# A nanobody against an inhibitor I9 domain

An isoleucine in a surface loop, with a methionine beside it, is the landmark of this site on an inhibitor I9 domain-containing protein from Leotiomycetes. The nearby strands carry a mixture of hydrophobic side chains and glutamates.

The target sequence is: MPEFIVAVKSGLSEEEYSKAQTHAKEKGGRIVSAFDRTGIMPGFVVDFPADSVSTLESGPHVESVEPNGEMRKQ

The starting binder is a 120-residue nanobody: QVQLQESGGGLVQPGGSLRLSCTASESDPNLQYRGWYRQISGKERELVARIRVKNGRTDYSDSVKGRFTITRDNTKNTVYLQMNSLKRGDTAVYYCNAAFLYGREVDLIWGQGTQVTVSS

The predicted pose of the binder on its target:
């Protein structure tokens, strides 16, 4: 399953930050890693179906969703 | 390995302006963000401004919105922080910063810091 980088808004509270991750999980994603909420690159990496990226993009506080590196598929 | 070199700090009167520069020694395809933090004496480092490498989108802390502008020149691997309408509360050491994503981990690098002092 491809990985995506989900970037979120800076300055989020802990509750807001958790809501973004919870939304991805509730829609069938698996959080692979999460970044520092207060840092320059708040967000997380999630396994998610490639044809459903718009679901991630519509999550709360999400600014962008991009493929994580070369997630090769034959 | 990427190294960051800052310049442009100094002493300025309230209401004045300064422009900070931060040049990266090389490009790196894993680079995600360039930005500026500051450390006010007695406080933790705080993010001031960031620019997303891929699309140029910028974000600012509430304390500097409307006064500070981050820009970039990709041909020189350089980001700038234009600081206008400076206040005494902006006195700090300013650090440029870059964030890389290697696999699933964020790696941060920092410049050496440049002092900005706002005083009459």
């Amino acid at each position: 399953m491809p990985e995506f980088i989900v970037a979120v808004k800076s300055g989020l509270s802990e509750e807001e930050y958790s809501k973004a991750q919870t939304h991805a999980k509730e829609k069938g994603g698996r959080i692979v890693s999460a970044f520092d909420r207060t840092g320059i690159m708040p967000g997380f990496v999630v396994d998610f179906p490639a044809d459903s990226v718009s679901t991630l993009e519509s999550g709360p506080h999400v600014e962008s969703v991009e493929p994580n590196g070369e997630m090769r598929k034959q | 390995q990427v190294q960051l070199q800052e310049s442009g700090g100094g002493l300025v009167q309230p209401g004045g302006s300064l422009r900070l520069s931060c040049t990266a020694s090389e490009s790196d395809p894993n680079l995600q963000y360039r930005g500026w933090y500051r450390q006010i004496s007695g406080k933790e480092r705080e993010l001031v401004a960031r620019i997303r490498v891929k699309n140029g989108r910028t974000d600012y802390s509430d304390s500097v919105k409307g006064r500070f502008t981050i820009t970039r020149d990709n041909t020189k691997n350089t980001v700038y922080l234009q600081m206008n309408s400076l206040k005494r509360g902006d006195t700090a050491v300013y650090y440029c910063n870059a964030a890389f994503l290697y696999g699933r981990e964020v790696d941060l690098i920092w410049g050496q810091g440049t002092q900005v002092t706002v005083s009459s």

All structures and changes in binding described here are computational predictions, not experimental observations. Numbering runs sequentially along each chain and follows no antibody scheme.

At the start, the binder's Y33, Y37, L47 and R50 gather around that isoleucine, target I40, and Y37 and R50 also hydrogen bond to its backbone. Basic residues in CDR2 pair with target E63 and E66. CDR3 covers the target's hydrophobic I5, F35 and M41 and makes polar contacts with its E3, S33 and N68.

## Around the I40 loop and the adjoining strands

Trial 1, R50→K/A99→K/R104→A, ranks far worse than the starting design. No reliable pose emerges, so only the old contacts can guide us. Alanine cannot keep the salt bridge from binder R104 to target E3, and lysine at 99 puts a long, charged chain where a methyl group grazed target I40 and M41. Binder R50 also held target I40 and E63, so the blame cannot be assigned to one substitution.

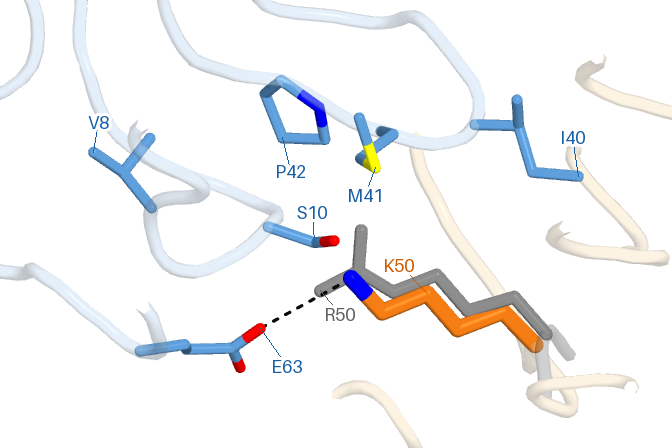
R50→K near target S10, I40 and E63, with the old side chain in gray, the new one in orange and target residues in blue. Only one of the repeated predictions is pictured each time, with dashes for its possible hydrogen bonds; a bond that most other predictions lack is treated as absent in the text.

Trial 2, Y33→G/R104→K/L108→R, is predicted to destabilize the complex greatly, again without a trustworthy structure. Glycine removes the CDR1 ring that lay against target I40 and M41, lysine shortens the partner of target E3, and arginine at 108 brings charge near target I40. Losing the ring is a plausible cause, though it is not tested alone.

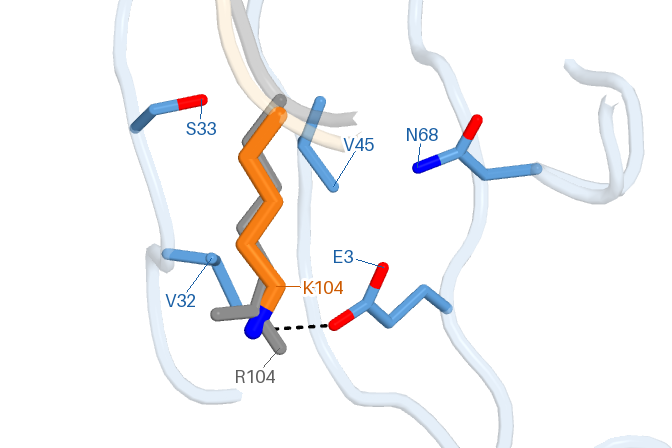
R104→K with target E3, V32 and S33.

Trial 3 makes the single CDR3 substitution L101→F, and the modelled interaction gets weaker. The leucine sits among target I5, F35 and M41. Phenylalanine is also hydrophobic, so its larger, rigid shape may be the difficulty, but the model cannot place this variant with confidence.

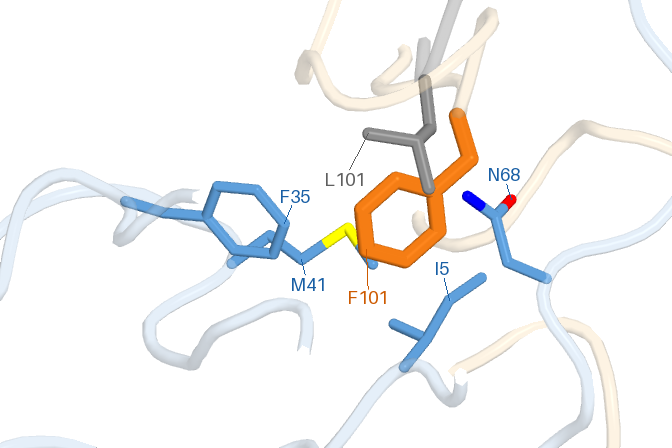
L101→F among target I5, F35, M41 and N68.

Trial 4, G35→V in CDR1, ranks worse. The glycine only brushes target I40, and the new pose is uncertain, so contacts do not explain the result. A branched side chain may simply take up room that the target loop needs.

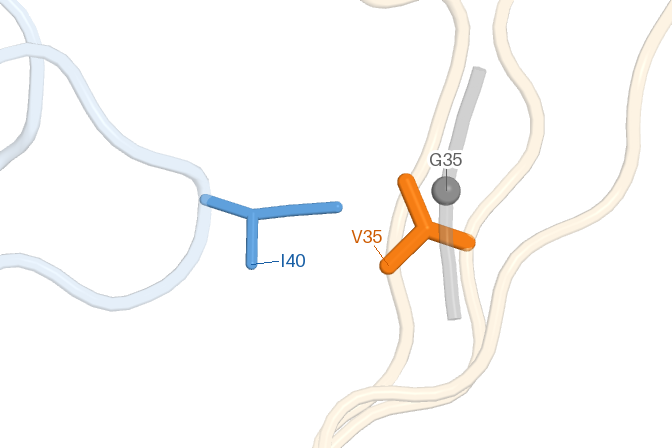
Binder G35→V beside target I40.

Trial 5, R34→I/R50→K/G103→R, is predicted to stabilize the complex and becomes the best design so far. Binder K50 keeps the packing and backbone hydrogen bond to target I40, giving up the salt bridge to target E63 for a hydrogen bond to target S10. Binder position 34 stays marginal to the interface, and 103 keeps its backbone hydrogen bond to target N68. Elsewhere, binder L47 and R52 lose their contacts with target I40 and S64, respectively.

The bond to S10 is the visible gain, but all three substitutions go forward together and share the credit. Since K50 is tolerated here, suspicion in trial 1 shifts toward the other two substitutions.

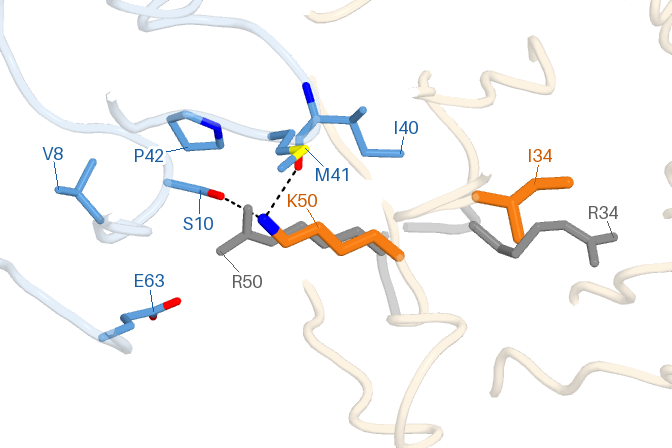
R50→K and R34→I with target S10, I40, M41 and E63.

Trial 6, Y33→K/K54→P, is expected to be a much weaker binder and gives no dependable pose. A charge replaces the aromatic ring against target I40 and M41, while proline removes a salt bridge to target E66 and may distort CDR2. Both designs lacking binder Y33 fare badly, although each carries other changes.

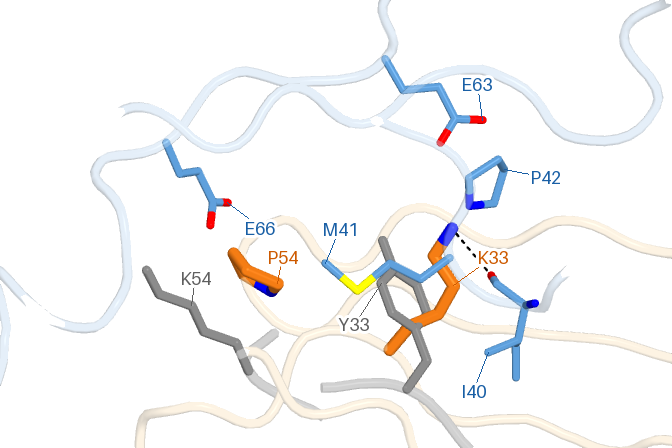
Y33→K and K54→P with target I40, M41, E63 and E66.

## CDR3 along target F35 and D36

With L108→Y in trial 7, the modelled interaction gets stronger, and the tyrosine is carried forward. Leucine hardly reached target I40, whereas tyrosine lies against target D36, G39 and I40. Its long, flat side chain appears to span a gap between CDR3 and the target loop. Binder R52 also regains its hydrogen bond to target S64, and binder R104 adds packing against target E3.

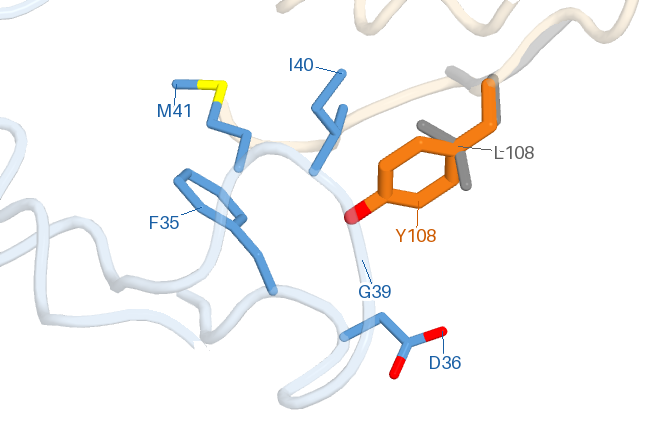
L108→Y alongside target D36, G39 and I40.

Trial 8, V106→M, ranks worse than the best design so far. Valine rests on target F35, and methionine keeps that contact while extending to target M41. The contacts alone do not account for the loss. One possibility is that ordering a long, flexible chain costs more than the extra reach returns.

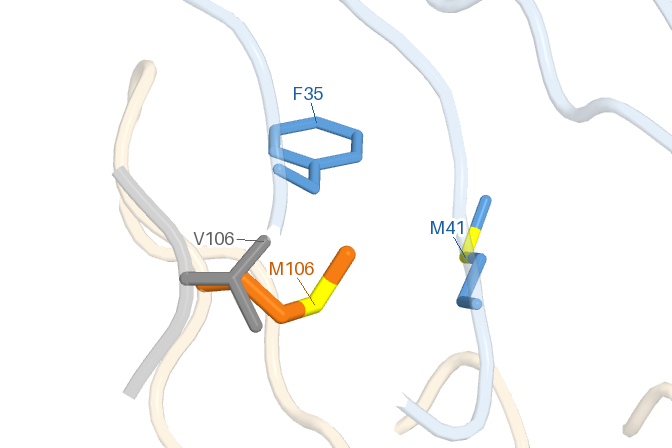
V106→M next to target F35 and M41.

Trial 9, Y108→I, is predicted to destabilize the complex. Like the original leucine, isoleucine only skims target I40, and the packing against target D36 and G39 disappears. A new contact between binder N97 and target I40 does not make up for it. Hydrophobicity at 108 seems insufficient without the reach of tyrosine.

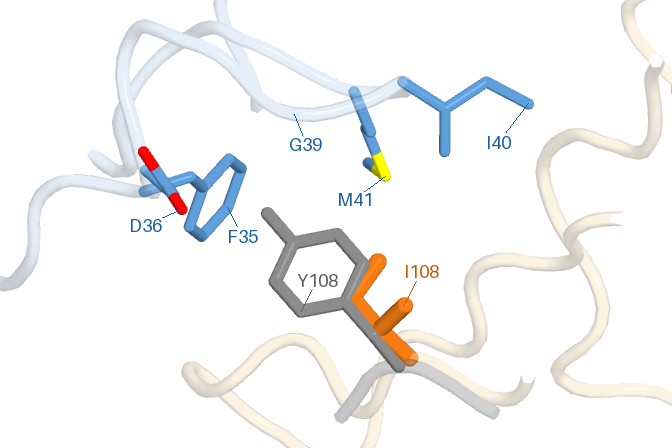
Y108→I alongside target D36, G39 and I40.

## CDR2 and the acidic strand

Trial 10, K54→T/D59→T, is expected to be a stronger binder, and both threonines join the best design so far. Binder position 54 trades its salt bridge with target E66 for a hydrogen bond. Binder D59 held a negative charge close to target E63, whereas T59 makes no lasting target contact. Relief of that repulsion is an attractive explanation, though neither substitution is isolated here.

The rest of the interface adjusts too. Binder N97 and L101 pick up packing against target I40 and M41, respectively. Meanwhile, hydrogen bonds from binder Y37 to the target T38 backbone and from binder R52 to target S64 drop out, as does the packing of binder R104 against target E3.

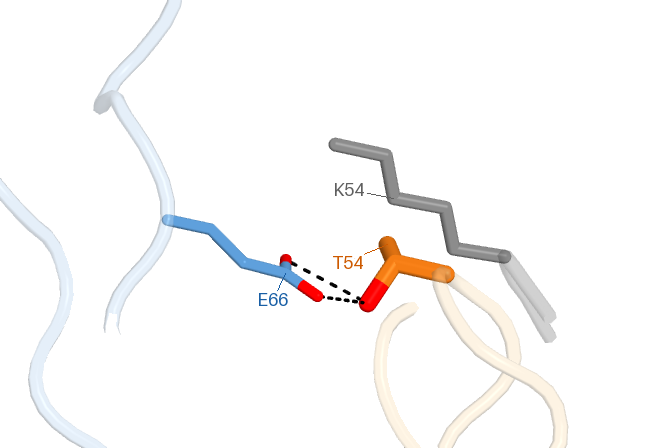
K54→T facing target E66.

## The hydrophobic patch of I5, F35 and M41

In trial 11, V106→L, the modelled interaction weakens. Valine by now touches both target F35 and M41, and leucine does the same. The losses are among its binder neighbors: N97 leaves target I40, and A99 and L101 leave target M41. Taken with the methionine result, this suggests that a compact side chain at 106 lets CDR3 seat better.

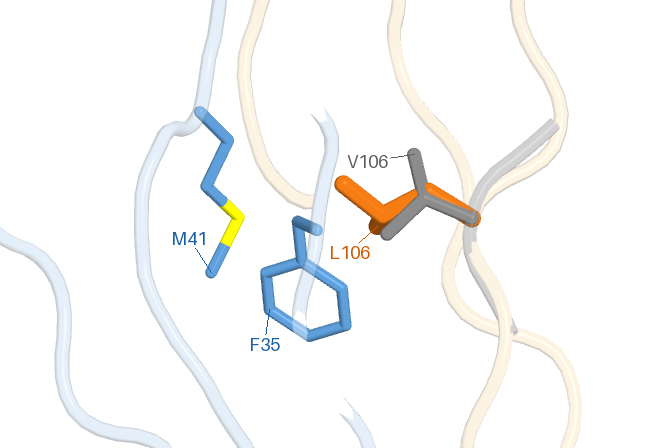
V106→L next to target F35 and M41.

Trial 12, L101→W, ranks far worse. Tryptophan keeps target I5 and F35, reaches V45 and hydrogen bonds to N68, but abandons M41. Binder Y37 and Y108 gain contacts with the target loop, while binder T54 loses its hydrogen bond to target E66 and binder R57 its packing against target E63. The bulky ring may shift the whole nanobody, and both aromatic replacements point to a space better suited to leucine.

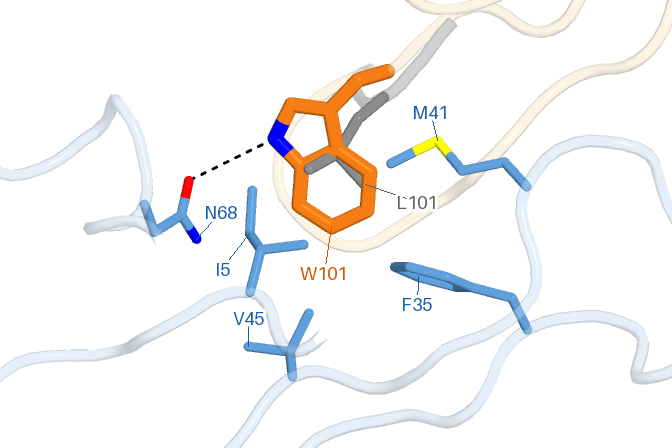
L101→W among target I5, F35, M41, V45 and N68.

## The flanks of the I40 loop and the CDR3 tip

Trial 13, K50→V, is predicted to destabilize the complex severely. Valine still touches target I40 but cannot replace the lysine's hydrogen bonds to that residue's backbone and to target S10. Binder R57 also stops packing against target E63, although binder R52 recovers its bond to target S64. Position 50 appears to need a hydrogen bond donor on a long side chain.

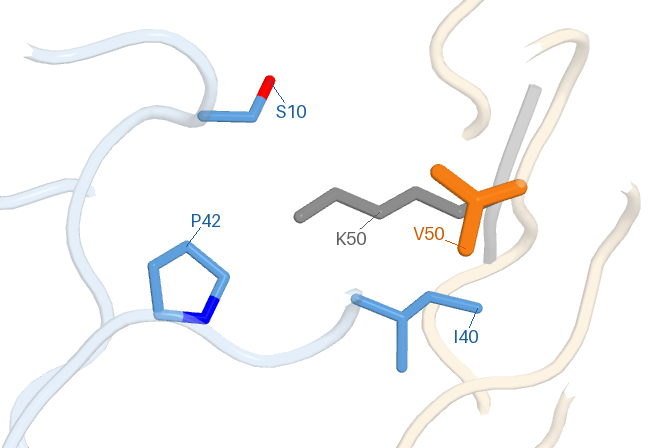
K50→V with target S10, I40 and P42.

Trial 14, T54→K/R103→S/Y108→H, gives a much weaker modelled interaction. Lysine restores the salt bridge to target E66, and serine keeps the backbone bond to target N68. Histidine, however, loses target D36 and scarcely meets I40, while binder N97 and A99 come away from target I40 and M41. The shorter, more polar ring is the likeliest culprit, but the other substitutions may contribute.

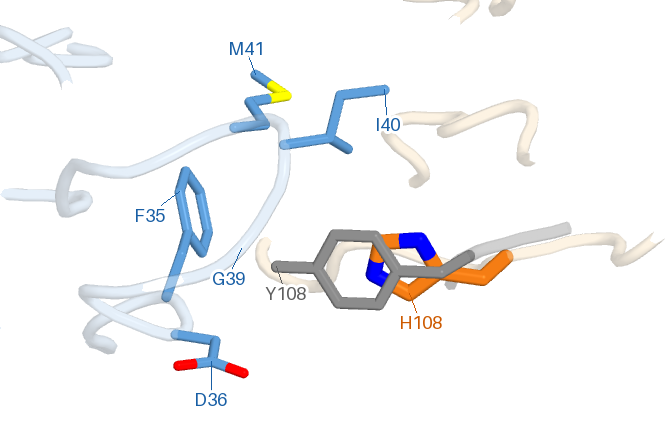
Y108→H alongside target D36, G39 and I40.

Trial 15, R103→G, ranks about the same, so the best design so far retains arginine. Either residue hydrogen bonds to target N68 through its backbone, which would explain why the side chain matters little. By inference, the gain in trial 5 owes more to R34→I, R50→K or both.

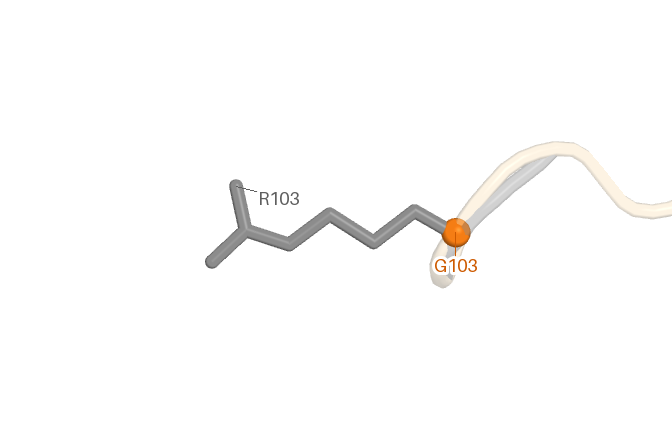
R103→G, with no target residue near enough to be drawn.

Trial 16, K50→F, is expected to be a far weaker binder. The ring contacts target I40, but the hydrogen bonds to target S10 and the I40 backbone vanish, and binder R57 again loses its packing against target E63. A small and a large hydrophobic residue behave alike here, which supports the idea that the missing polar tip is what matters.

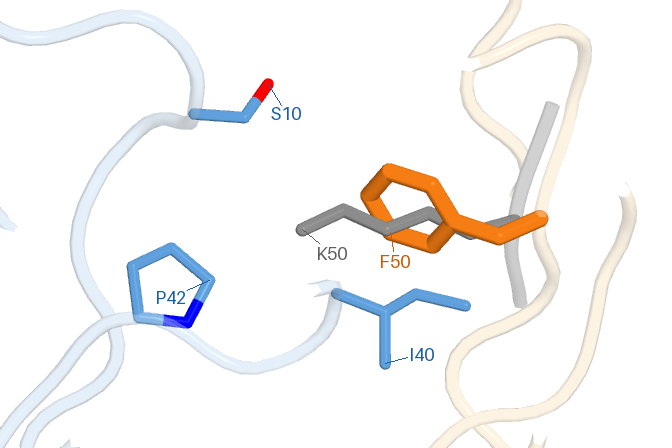
K50→F with target S10, I40 and P42.

Trial 17, A99→K/Y108→V, ranks far worse, and its bound structure is too uncertain to interpret. Binder A99 nestled against target M41, a setting that probably suits neither the length nor the charge of lysine. Valine is also unlikely to bridge target D36 and I40 as tyrosine did. Either substitution could account for the loss.

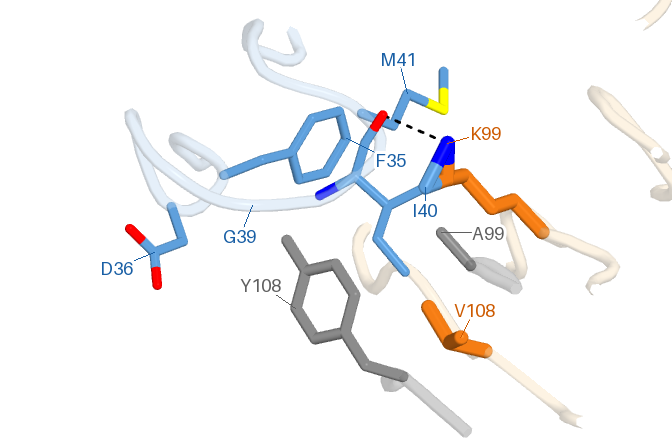
A99→K and Y108→V with target D36, I40 and M41.

## The whole interface

The best design overall is that of trial 10, which carries R34→I/R50→K/K54→T/D59→T/G103→R/L108→Y. It ranks far better than the starting nanobody, and its interface is predicted with confidence.

Its sequence is: QVQLQESGGGLVQPGGSLRLSCTASESDPNLQYIGWYRQISGKERELVAKIRVTNGRTTYSDSVKGRFTITRDNTKNTVYLQMNSLKRGDTAVYYCNAAFLYRREVDYIWGQGTQVTVSS

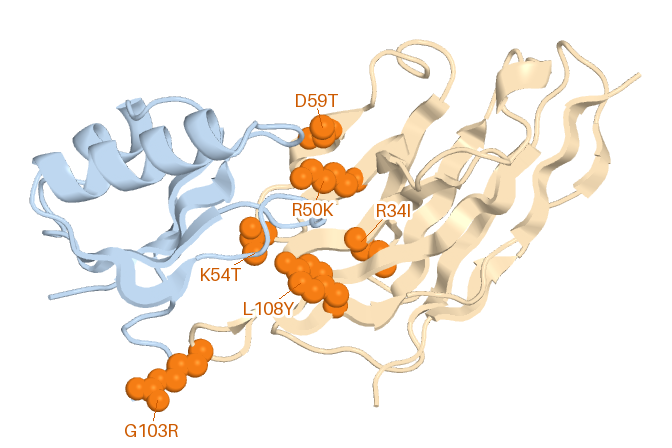
The final complex, with the target in pale blue, the binder in pale orange and the side chains that differ from the start as orange spheres.

The predictions favor a binder that encloses target I40 and M41 while hydrogen bonding to the backbone of their loop. Binder Q32, Y33, Y37, N97 and A99 supply packing, and Y37 and K50 supply the hydrogen bonds. Single substitutions give the clearest support to a long donor such as lysine at 50 and to tyrosine at 108, which extends the contact to target D36. Over the patch around target F35, moderate size is preferred, with leucine at binder 101 and valine at 106.

Toward the target's glutamates, the favored design keeps R52, R57 and R104 paired with E66, E63 and E3, respectively. It has threonine at 54 and no acidic side chain at 59, while position 103 works through its backbone and accepts glycine as readily as arginine. The predictions argue against hydrophobic replacements at binder 50, aromatic rings at 101, longer chains at 106, smaller ones at 108 and valine in place of G35. More tentatively, because these come only in combinations, they also disfavor removing Y33 or placing lysine at 99.